Client: The target is the DUF6287 domain-containing protein from Streptococcus canis: MDLESIKQGNFSSISGTWRRARDGSTLVFDNQGLTDQSLELSISIVDGNVIGSLKQNDSMTGGSIVVFLPAGVSHPYATNEAPDKSDQTKERIWSGNGIAYDDSDFYYKVGN

The starting antibody Fv, numbered sequentially along each chain, is: VH: EVQLQQSGPELVKPGASVKVSCKASGYTFRYYDLYWVKQNHGESLEWIAYIDTRFGIAFYNQKFQGKATVTLDKSSSTAFMHLNSLTSEDSAVYYCAREDVAYLFWGQGTLVTVSA VL: QAVVTQESALTTSPGETVTLTCRSSTGAVANFHEANWVQEKPDHLFSGLIGVNGNKSPGVPARFSGSLTGDKAVLTITGAQTEDEAIYFCALQYGGALVFGGGTKLTVL

A model of the two together, with the target as the first chain:
Amino acid sequence: MDLESIKQGNFSSISGTWRRARDGSTLVFDNQGLTDQSLELSISIVDGNVIGSLKQNDSMTGGSIVVFLPAGVSHPYATNEAPDKSDQTKERIWSGNGIAYDDSDFYYKVGN
Amino acid sequence: EVQLQQSGPELVKPGASVKVSCKASGYTFRYYDLYWVKQNHGESLEWIAYIDTRFGIAFYNQKFQGKATVTLDKSSSTAFMHLNSLTSEDSAVYYCAREDVAYLFWGQGTLVTVSA
Amino acid sequence: QAVVTQESALTTSPGETVTLTCRSSTGAVANFHEANWVQEKPDHLFSGLIGVNGNKSPGVPARFSGSLTGDKAVLTITGAQTEDEAIYFCALQYGGALVFGGGTKLTVL
Repeated sequence: MDLESIKQGNFSSISGTWRRARDGSTLVFDNQGLTDQSLELSISIVDGNVIGSLKQNDSMTGGSIVVFLPAGVSHPYATNEAPDKSDQTKERIWSGNGIAYDDSDFYYKVGN
Repeated sequence: EVQLQQSGPELVKPGASVKVSCKASGYTFRYYDLYWVKQNHGESLEWIAYIDTRFGIAFYNQKFQGKATVTLDKSSSTAFMHLNSLTSEDSAVYYCAREDVAYLFWGQGTLVTVSA
Repeated sequence: QAVVTQESALTTSPGETVTLTCRSSTGAVANFHEANWVQEKPDHLFSGLIGVNGNKSPGVPARFSGSLTGDKAVLTITGAQTEDEAIYFCALQYGGALVFGGGTKLTVL
């Protein structure tokens, strides 16, 4: 996972399918971003962190925060009171709107 | 004691703008998202937006896209909602609300009156 | 586009059990697990009552309970009191968005 490339709009380092346990949903990336044209992903830098916002293009559902996490890197806003409960030995993509960082909210890469 | 203290009532003319504030106290500001809600003339409620207080990123109800802009000042634990190009249909009570694990905590509301 | 529907008004008596319902036009309330019940008392006093999985806010009387079934969220008041006379809104959460019902005016006579 290459955060510098992602900042510049190159998603090659995360290319493939990512799944989370909470709802079984997937994110599928190619080198240009999400392959699902109904989804909009916007990248921003917040306090030095690479943060995305993800929403459906024509939905009233609002959206969610997306955080790209290399192996060995904890969620940037996790605390002792709200710890990152994911498998931190792996690359993960967190997506959510709350302060809880349960493993089920993290996307893990599946297959190639 | 948890409090969401909103700014006072606004009386403005059509085409003007207003900025409503919501100052949070009694809790850790970054732990809870804030919602903005419109109460139409004593009846229906509509969510306008919510803002992630950690990242300062707002998400909008499509109906209010371009009408409302939500921002934070983390140092003062205050959220703001700016409403532009006001019309009589924007006359309402506007609330901020904090999401909790189990319930919403509400501010006291801000009356906005748009009068020709 | 989701529409959230509630009874417009209900009347009950002190000591009776009353149920308020909240339905989504998308038909699957249980799929979201995030139904919120909000009480409005006079002078625009909003208080959160019930949230995720029927969890109650601090100080909510034991007579209030929430549940989710199939296509609806249910608020139950077991042994209604005169002080429970209010307007009750449900809010269904779709991702981060909230969609409010029209509110149910509960009268306790």

Consultant: All the structures and binding outcomes here are computed, not measured.

Client: Heavy-chain Y31 rests on target I99, R54 hydrogen-bonds to target G98 and Y101, and F55 lies against target V46, I51, I65 and Y77. Would Y31M, R54F and F55I together give a firmer hold?

Consultant: No, a far weaker one is predicted, with no reliable pose. Losing those hydrogen bonds and aromatic rings could explain it, but no single replacement can be blamed.

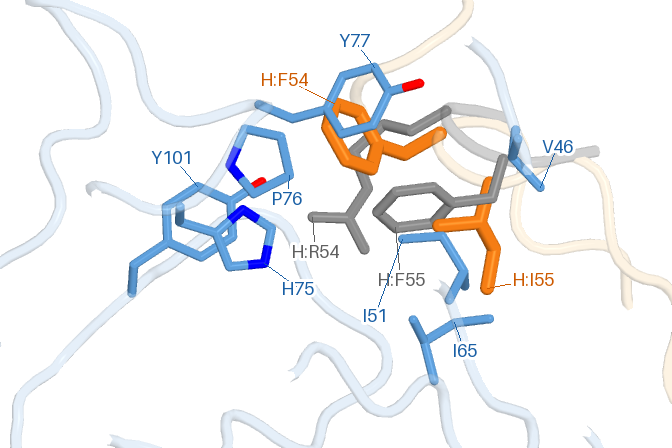
Heavy-chain F55I and R54F overlaid on the earlier pose near target I51, I65 and Y77, with old side chains gray, new ones orange and target residues blue. The close-ups each come from a single predicted structure, whose polar contacts are dashed; the discussion ignores those that don't recur across predictions.

Client: Is heavy-chain Y31D alone, at that contact with target I99, a weaker or stronger partner?

Consultant: Weaker, the prediction suggests, and its placement is uncertain. A short, charged aspartate probably covers isoleucine poorly. The starting design remains the baseline.

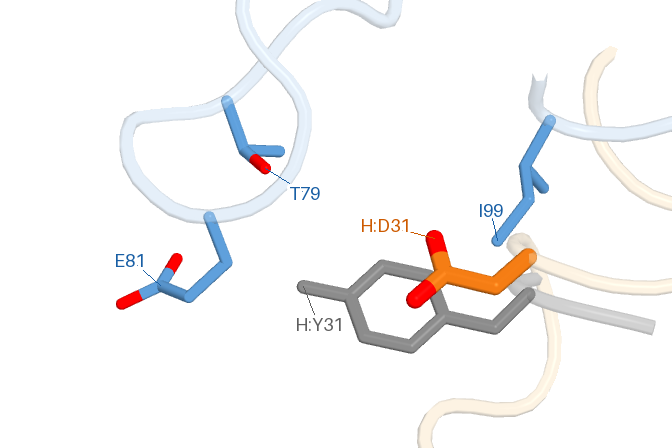
Heavy-chain Y31D with target T79, E81 and I99.

Client: Heavy-chain V101 has no stable contact, light-chain Y94 rests on target T61, and light-chain G95 grazes target N97. Is combining V101R, Y94H and G95W deleterious?

Consultant: No, it is predicted to be advantageous and becomes the baseline. Heavy-chain R101 reaches target A100, and light-chain H94 hydrogen-bonds to target Q56. Light-chain W95 covers target L39 and L54 and bonds to G63 through the backbone. Burying those leucines plausibly helps, though the replacements share the credit.

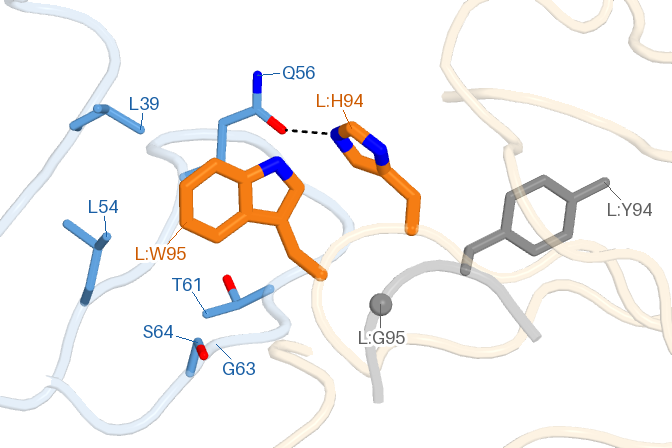
Light-chain G95W and Y94H with target L39, L54, Q56 and T61.

Client: Besides light-chain W95 on those leucines, heavy-chain F59 spans target S53 and G62 through I65. Should F59H with W95N go into affinity maturation?

Consultant: No, the pair is predicted to undermine binding severely, leaving no dependable pose. Smaller, more polar side chains likely sacrifice nonpolar packing.

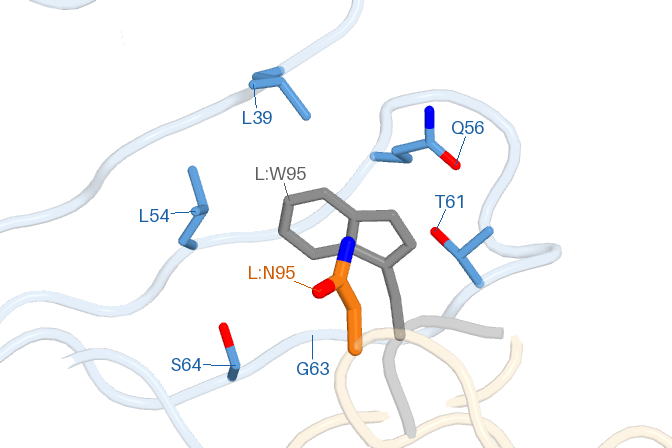
Light-chain W95N with target L39, L54 and Q56.

Client: Heavy-chain R54 lies against target Y77, W94 and G98, hydrogen-bonding to G98 and Y101. Would R54Q hold more firmly?

Consultant: No, about as firmly in the model, so the baseline stands. Glutamine keeps those bonds and the Y77 packing, suggesting that hydrogen bonding matters more here than charge.

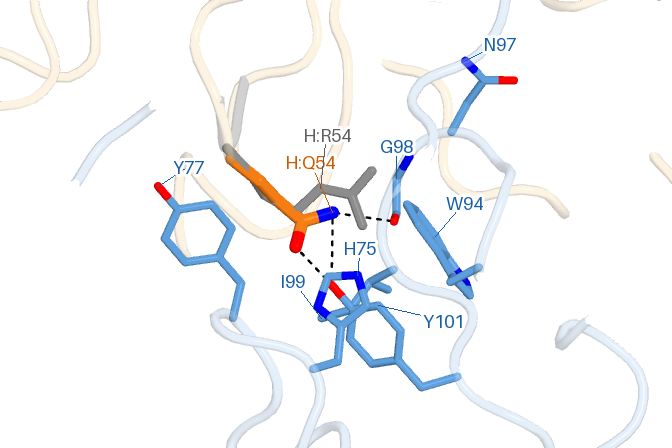
Heavy-chain R54Q with target Y77, G98 and Y101.

Client: Heavy-chain D33 also bonds to the target's G98 backbone. Is a mutant with heavy-chain D33G, R54S and F59L, the last on the target's G62–I65 stretch, weaker or stronger?

Consultant: Much weaker, by prediction, and it cannot be placed reliably. Shortening all these side chains may remove too much bonding and packing at once.

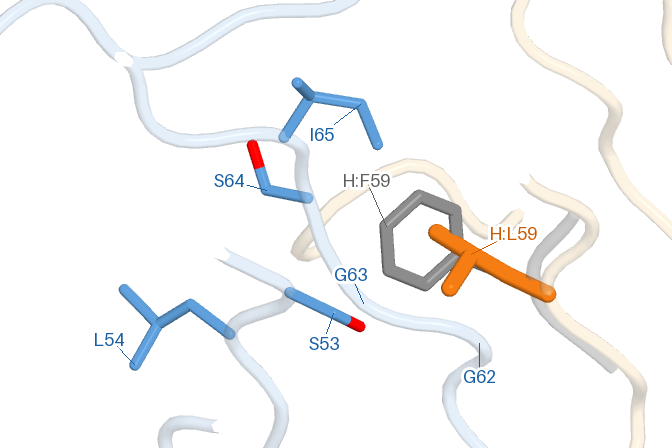
Heavy-chain F59L with target S53 and G62 through I65.

Client: At two of those sites, take heavy-chain D33S and F59W, and add light-chain G96S, where glycine brushes target G63 and N97. Is that deleterious?

Consultant: No, it is predicted to be neutral and is not adopted. Heavy-chain W59 keeps the packing and bonds to target S53 and L54, while light-chain S96 bonds to target G63. Hydrogen bonds lost by heavy-chain residues 33 and 50 may offset these gains.

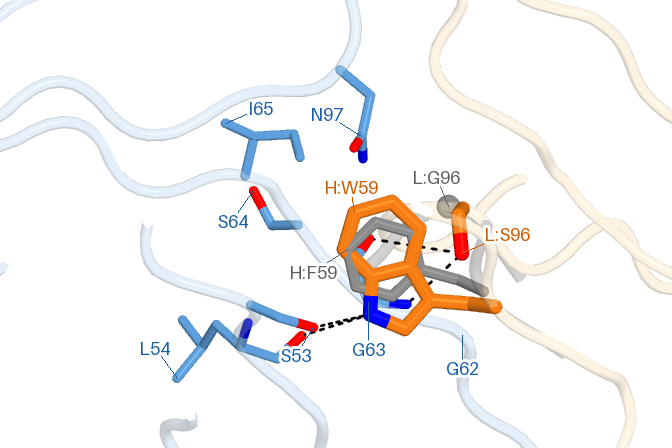
Heavy-chain F59W and light-chain G96S with target S53, L54 and G63.

Client: Light-chain Q93 makes no lasting contact. Should Q93R go into maturation?

Consultant: Yes, it boosts predicted binding and joins the baseline. The arginine only skims target N97, so the benefit may be indirect: light-chain F32 now meets target R22 and D23, and light-chain E34 forms a salt bridge with R22.

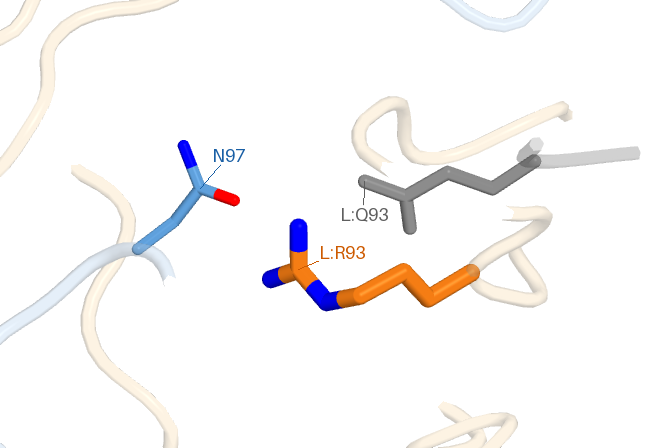
Light-chain Q93R with target N97.

Client: Heavy-chain Y32 touches target I99, Y50 bonds to the target's G63 backbone, and F59 covers target G63 through I65. Would Y32A, Y50N and F59W tighten the hold?

Consultant: No, the modelled hold is looser. Heavy-chain N50 keeps its bond and W59 packs broadly, but A32 hardly reaches target I99, and heavy-chain D33 loses target G98. Since W59 appeared in a neutral mutant, the lost tyrosines are likelier suspects.

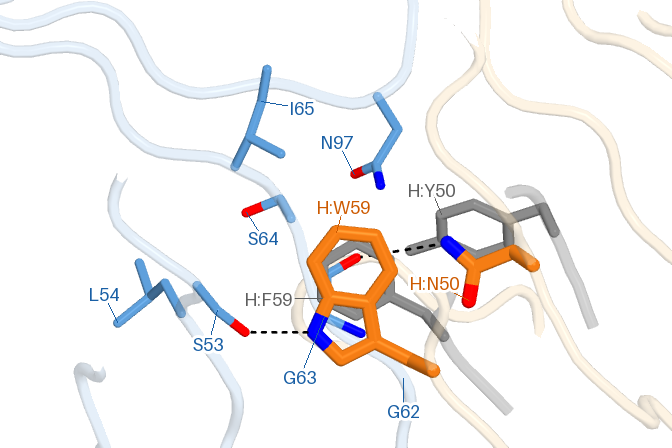
Heavy-chain F59W and Y50N with target S53, G63, I65 and N97.

Client: Heavy-chain L104 has no regular contact, and light-chain G96 shares a backbone hydrogen bond with target T61. Is L104S with G96S weaker or stronger?

Consultant: Stronger, the prediction indicates, making it the baseline. Light-chain S96 bonds to the target's G63 backbone through both backbone and side chain, which may secure that loop. Heavy-chain S104 makes no contact, though an indirect contribution is possible.

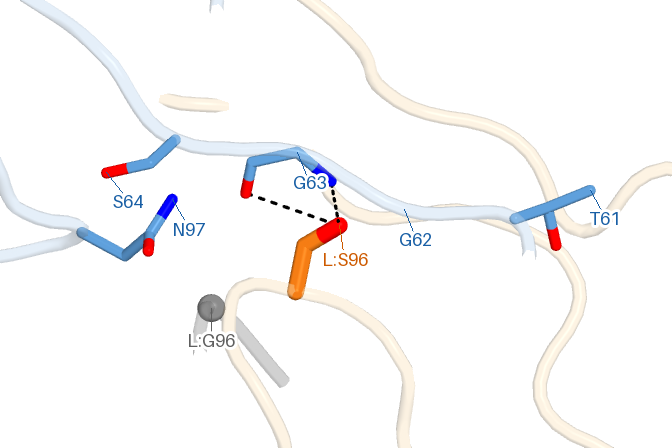
Light-chain G96S with target T61 through S64 and N97.

Client: Heavy-chain E99 grazes target N97, and heavy-chain A102 has no stable contact. Is E99I with A102Y deleterious?

Consultant: No, it is predicted to be highly advantageous, and both enter the baseline. Heavy-chain Y102 hydrogen-bonds to target D102, and heavy-chain D33 regains target G98. The new isoleucine makes no lasting contact. Removing an acid near an acidic target patch might help, but the effects cannot be separated.

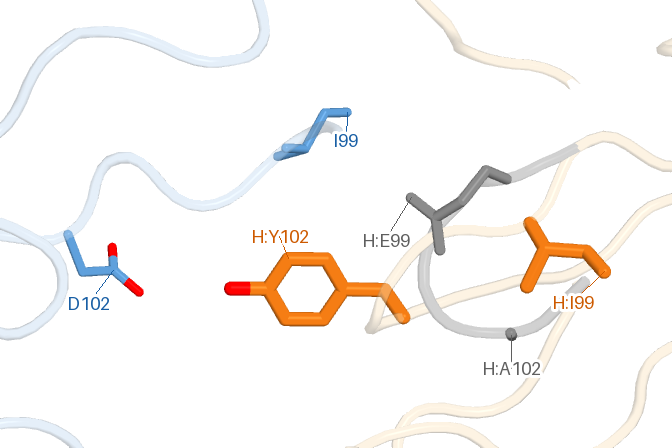
Heavy-chain A102Y and E99I with target I99 and D102, the old binder overlaid on the new pose.

Client: Heavy-chain R101 now forms salt bridges with target D102 and D105 and touches A100, though it lies near the like-charged R22. Light-chain F32 rests on target R22 and D23. Should R101I with F32V go forward?

Consultant: No, predicted binding drops sharply. The isoleucine loses contact and the valine scarcely reaches target D23. Any relief from repulsion is probably outweighed by the lost salt bridges and ring packing.

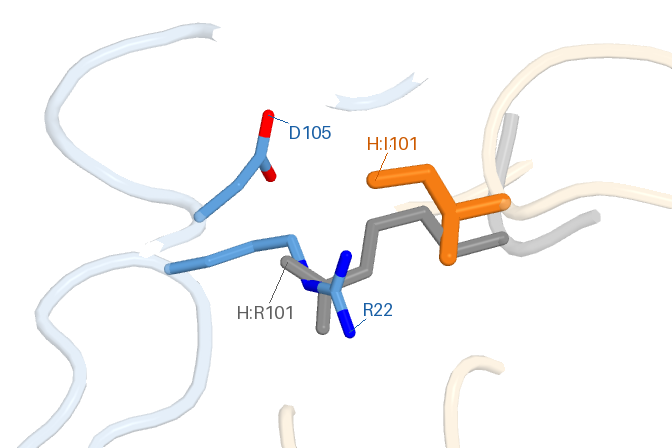
Heavy-chain R101I with target R22 and D105, the old binder overlaid on the new pose.

Client: Light-chain H94 sits against target T61. Would H94K hold more firmly?

Consultant: No, less firmly in the model. Lysine only brushes target Q56, and light-chain F32 loses its backbone bond to target R22. A ring probably fits against threonine better than a flexible, charged chain.

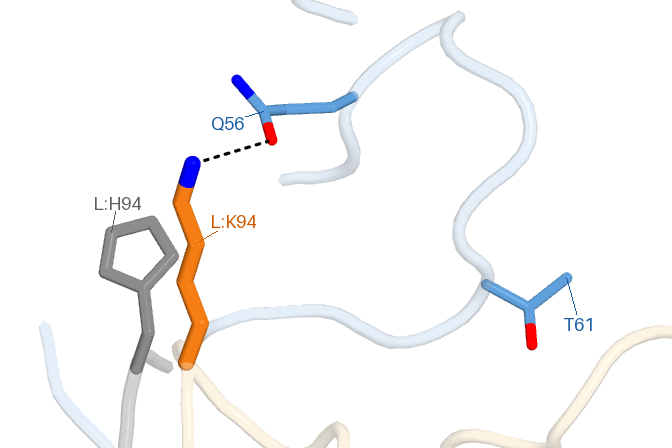
Light-chain H94K with target Q56 and T61.

Client: Light-chain S96 bonds to target T61, G63 and N97, and A97 hugs target T61. Is S96K with A97S, plus heavy-chain R101I at the salt bridges, weaker or stronger?

Consultant: Far weaker, it is predicted, and the pose moves. Light-chain K96 turns to target G96 and N97, light-chain S97 barely meets target T61 and G62, and heavy-chain I101 rests on target N97. Losing both the loop bonds and the salt bridges is the likely cause.

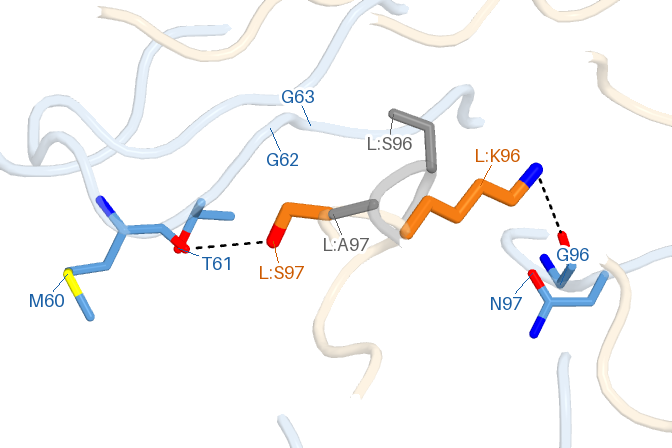
Light-chain S96K and A97S with target T61, G63, G96 and N97.

Client: Heavy-chain Y32 bonds to target E81 and touches I99. Is Y32H deleterious alongside heavy-chain R101Y and light-chain F32N, which face the target's aspartates and R22, respectively?

Consultant: Yes, severely so by prediction. Both new residues at position 32 lose contact. Heavy-chain Y101 packs against target I99 and A100, which presumably cannot replace the salt bridges.

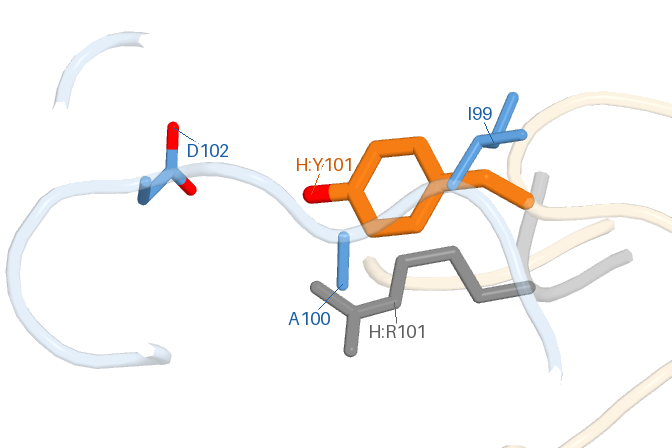
Heavy-chain R101Y with target I99, A100 and D102, the old binder overlaid on the new pose.

Client: Heavy-chain R30 has no stable contact, heavy-chain Y31 now touches target T79, and light-chain F32 still meets target R22 and D23. Should R30T, Y31L and F32G go into maturation?

Consultant: No, they reduce predicted binding. Heavy-chain L31 reaches target T79, E81 and I99, but heavy-chain T30 and light-chain G32 make no lasting contact. Losing the phenylalanine may matter most, although it is never replaced alone.

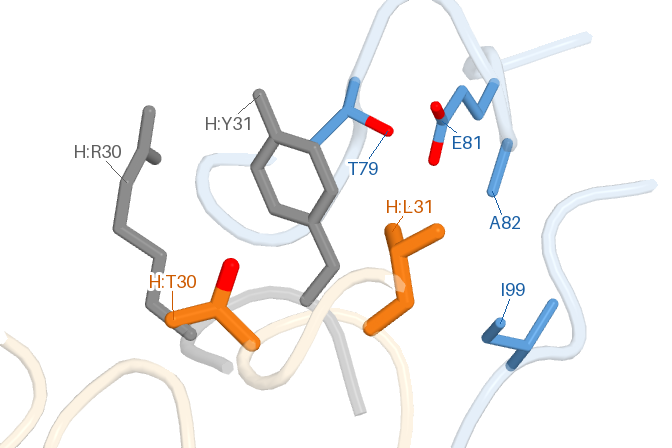
Heavy-chain Y31L and R30T with target T79, E81 and I99.

Client: Which design is best overall?

Consultant: The baseline carrying heavy-chain E99I, V101R, A102Y and L104S with light-chain Q93R, Y94H, G95W and G96S. It is predicted to bind far better than the start, with a confidently modelled interface: VH: EVQLQQSGPELVKPGASVKVSCKASGYTFRYYDLYWVKQNHGESLEWIAYIDTRFGIAFYNQKFQGKATVTLDKSSSTAFMHLNSLTSEDSAVYYCARIDRYYSFWGQGTLVTVSA VL: QAVVTQESALTTSPGETVTLTCRSSTGAVANFHEANWVQEKPDHLFSGLIGVNGNKSPGVPARFSGSLTGDKAVLTITGAQTEDEAIYFCALRHWSALVFGGGTKLTVL

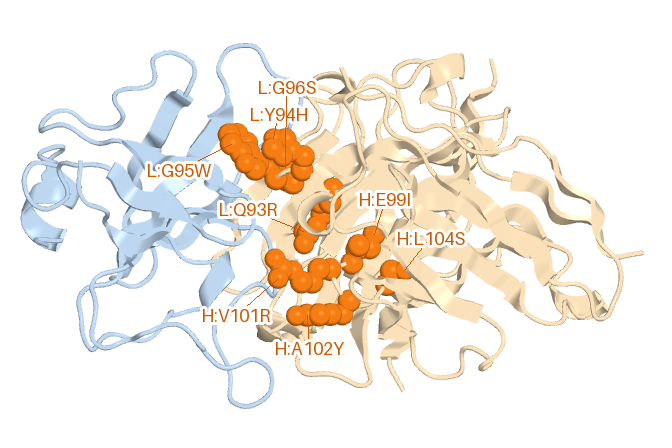
The final complex, with the target pale blue, the binder pale orange and side chains that differ from the start as orange spheres.

Client: What does this target want from a binder?

Consultant: The predictions favor aromatic cover: heavy-chain F55 on target V46, I51 and Y77, heavy-chain F59 along G62–I65, light-chain W95 on L39 and L54, and light-chain F32 on R22 and D23. They also favor keeping heavy-chain Y31 and Y32 near target T79, E81 and I99, and a ring at light-chain 94 against T61.

Among polar contacts, they favor small light-chain S96 bonding to the target's T61–G63 backbone, light-chain R93 near N97, and light-chain E34 opposite R22. Heavy-chain R101 and Y102 suit the target's acidic D102 and D105 patch, while heavy-chain 54 accepts arginine or glutamine.

They disfavor aspartate at heavy-chain 31 and lysine at light-chain 94. Shrinking the contacting aromatics or removing the charge at heavy-chain 101 also looks costly, though that evidence comes mostly from combined replacements.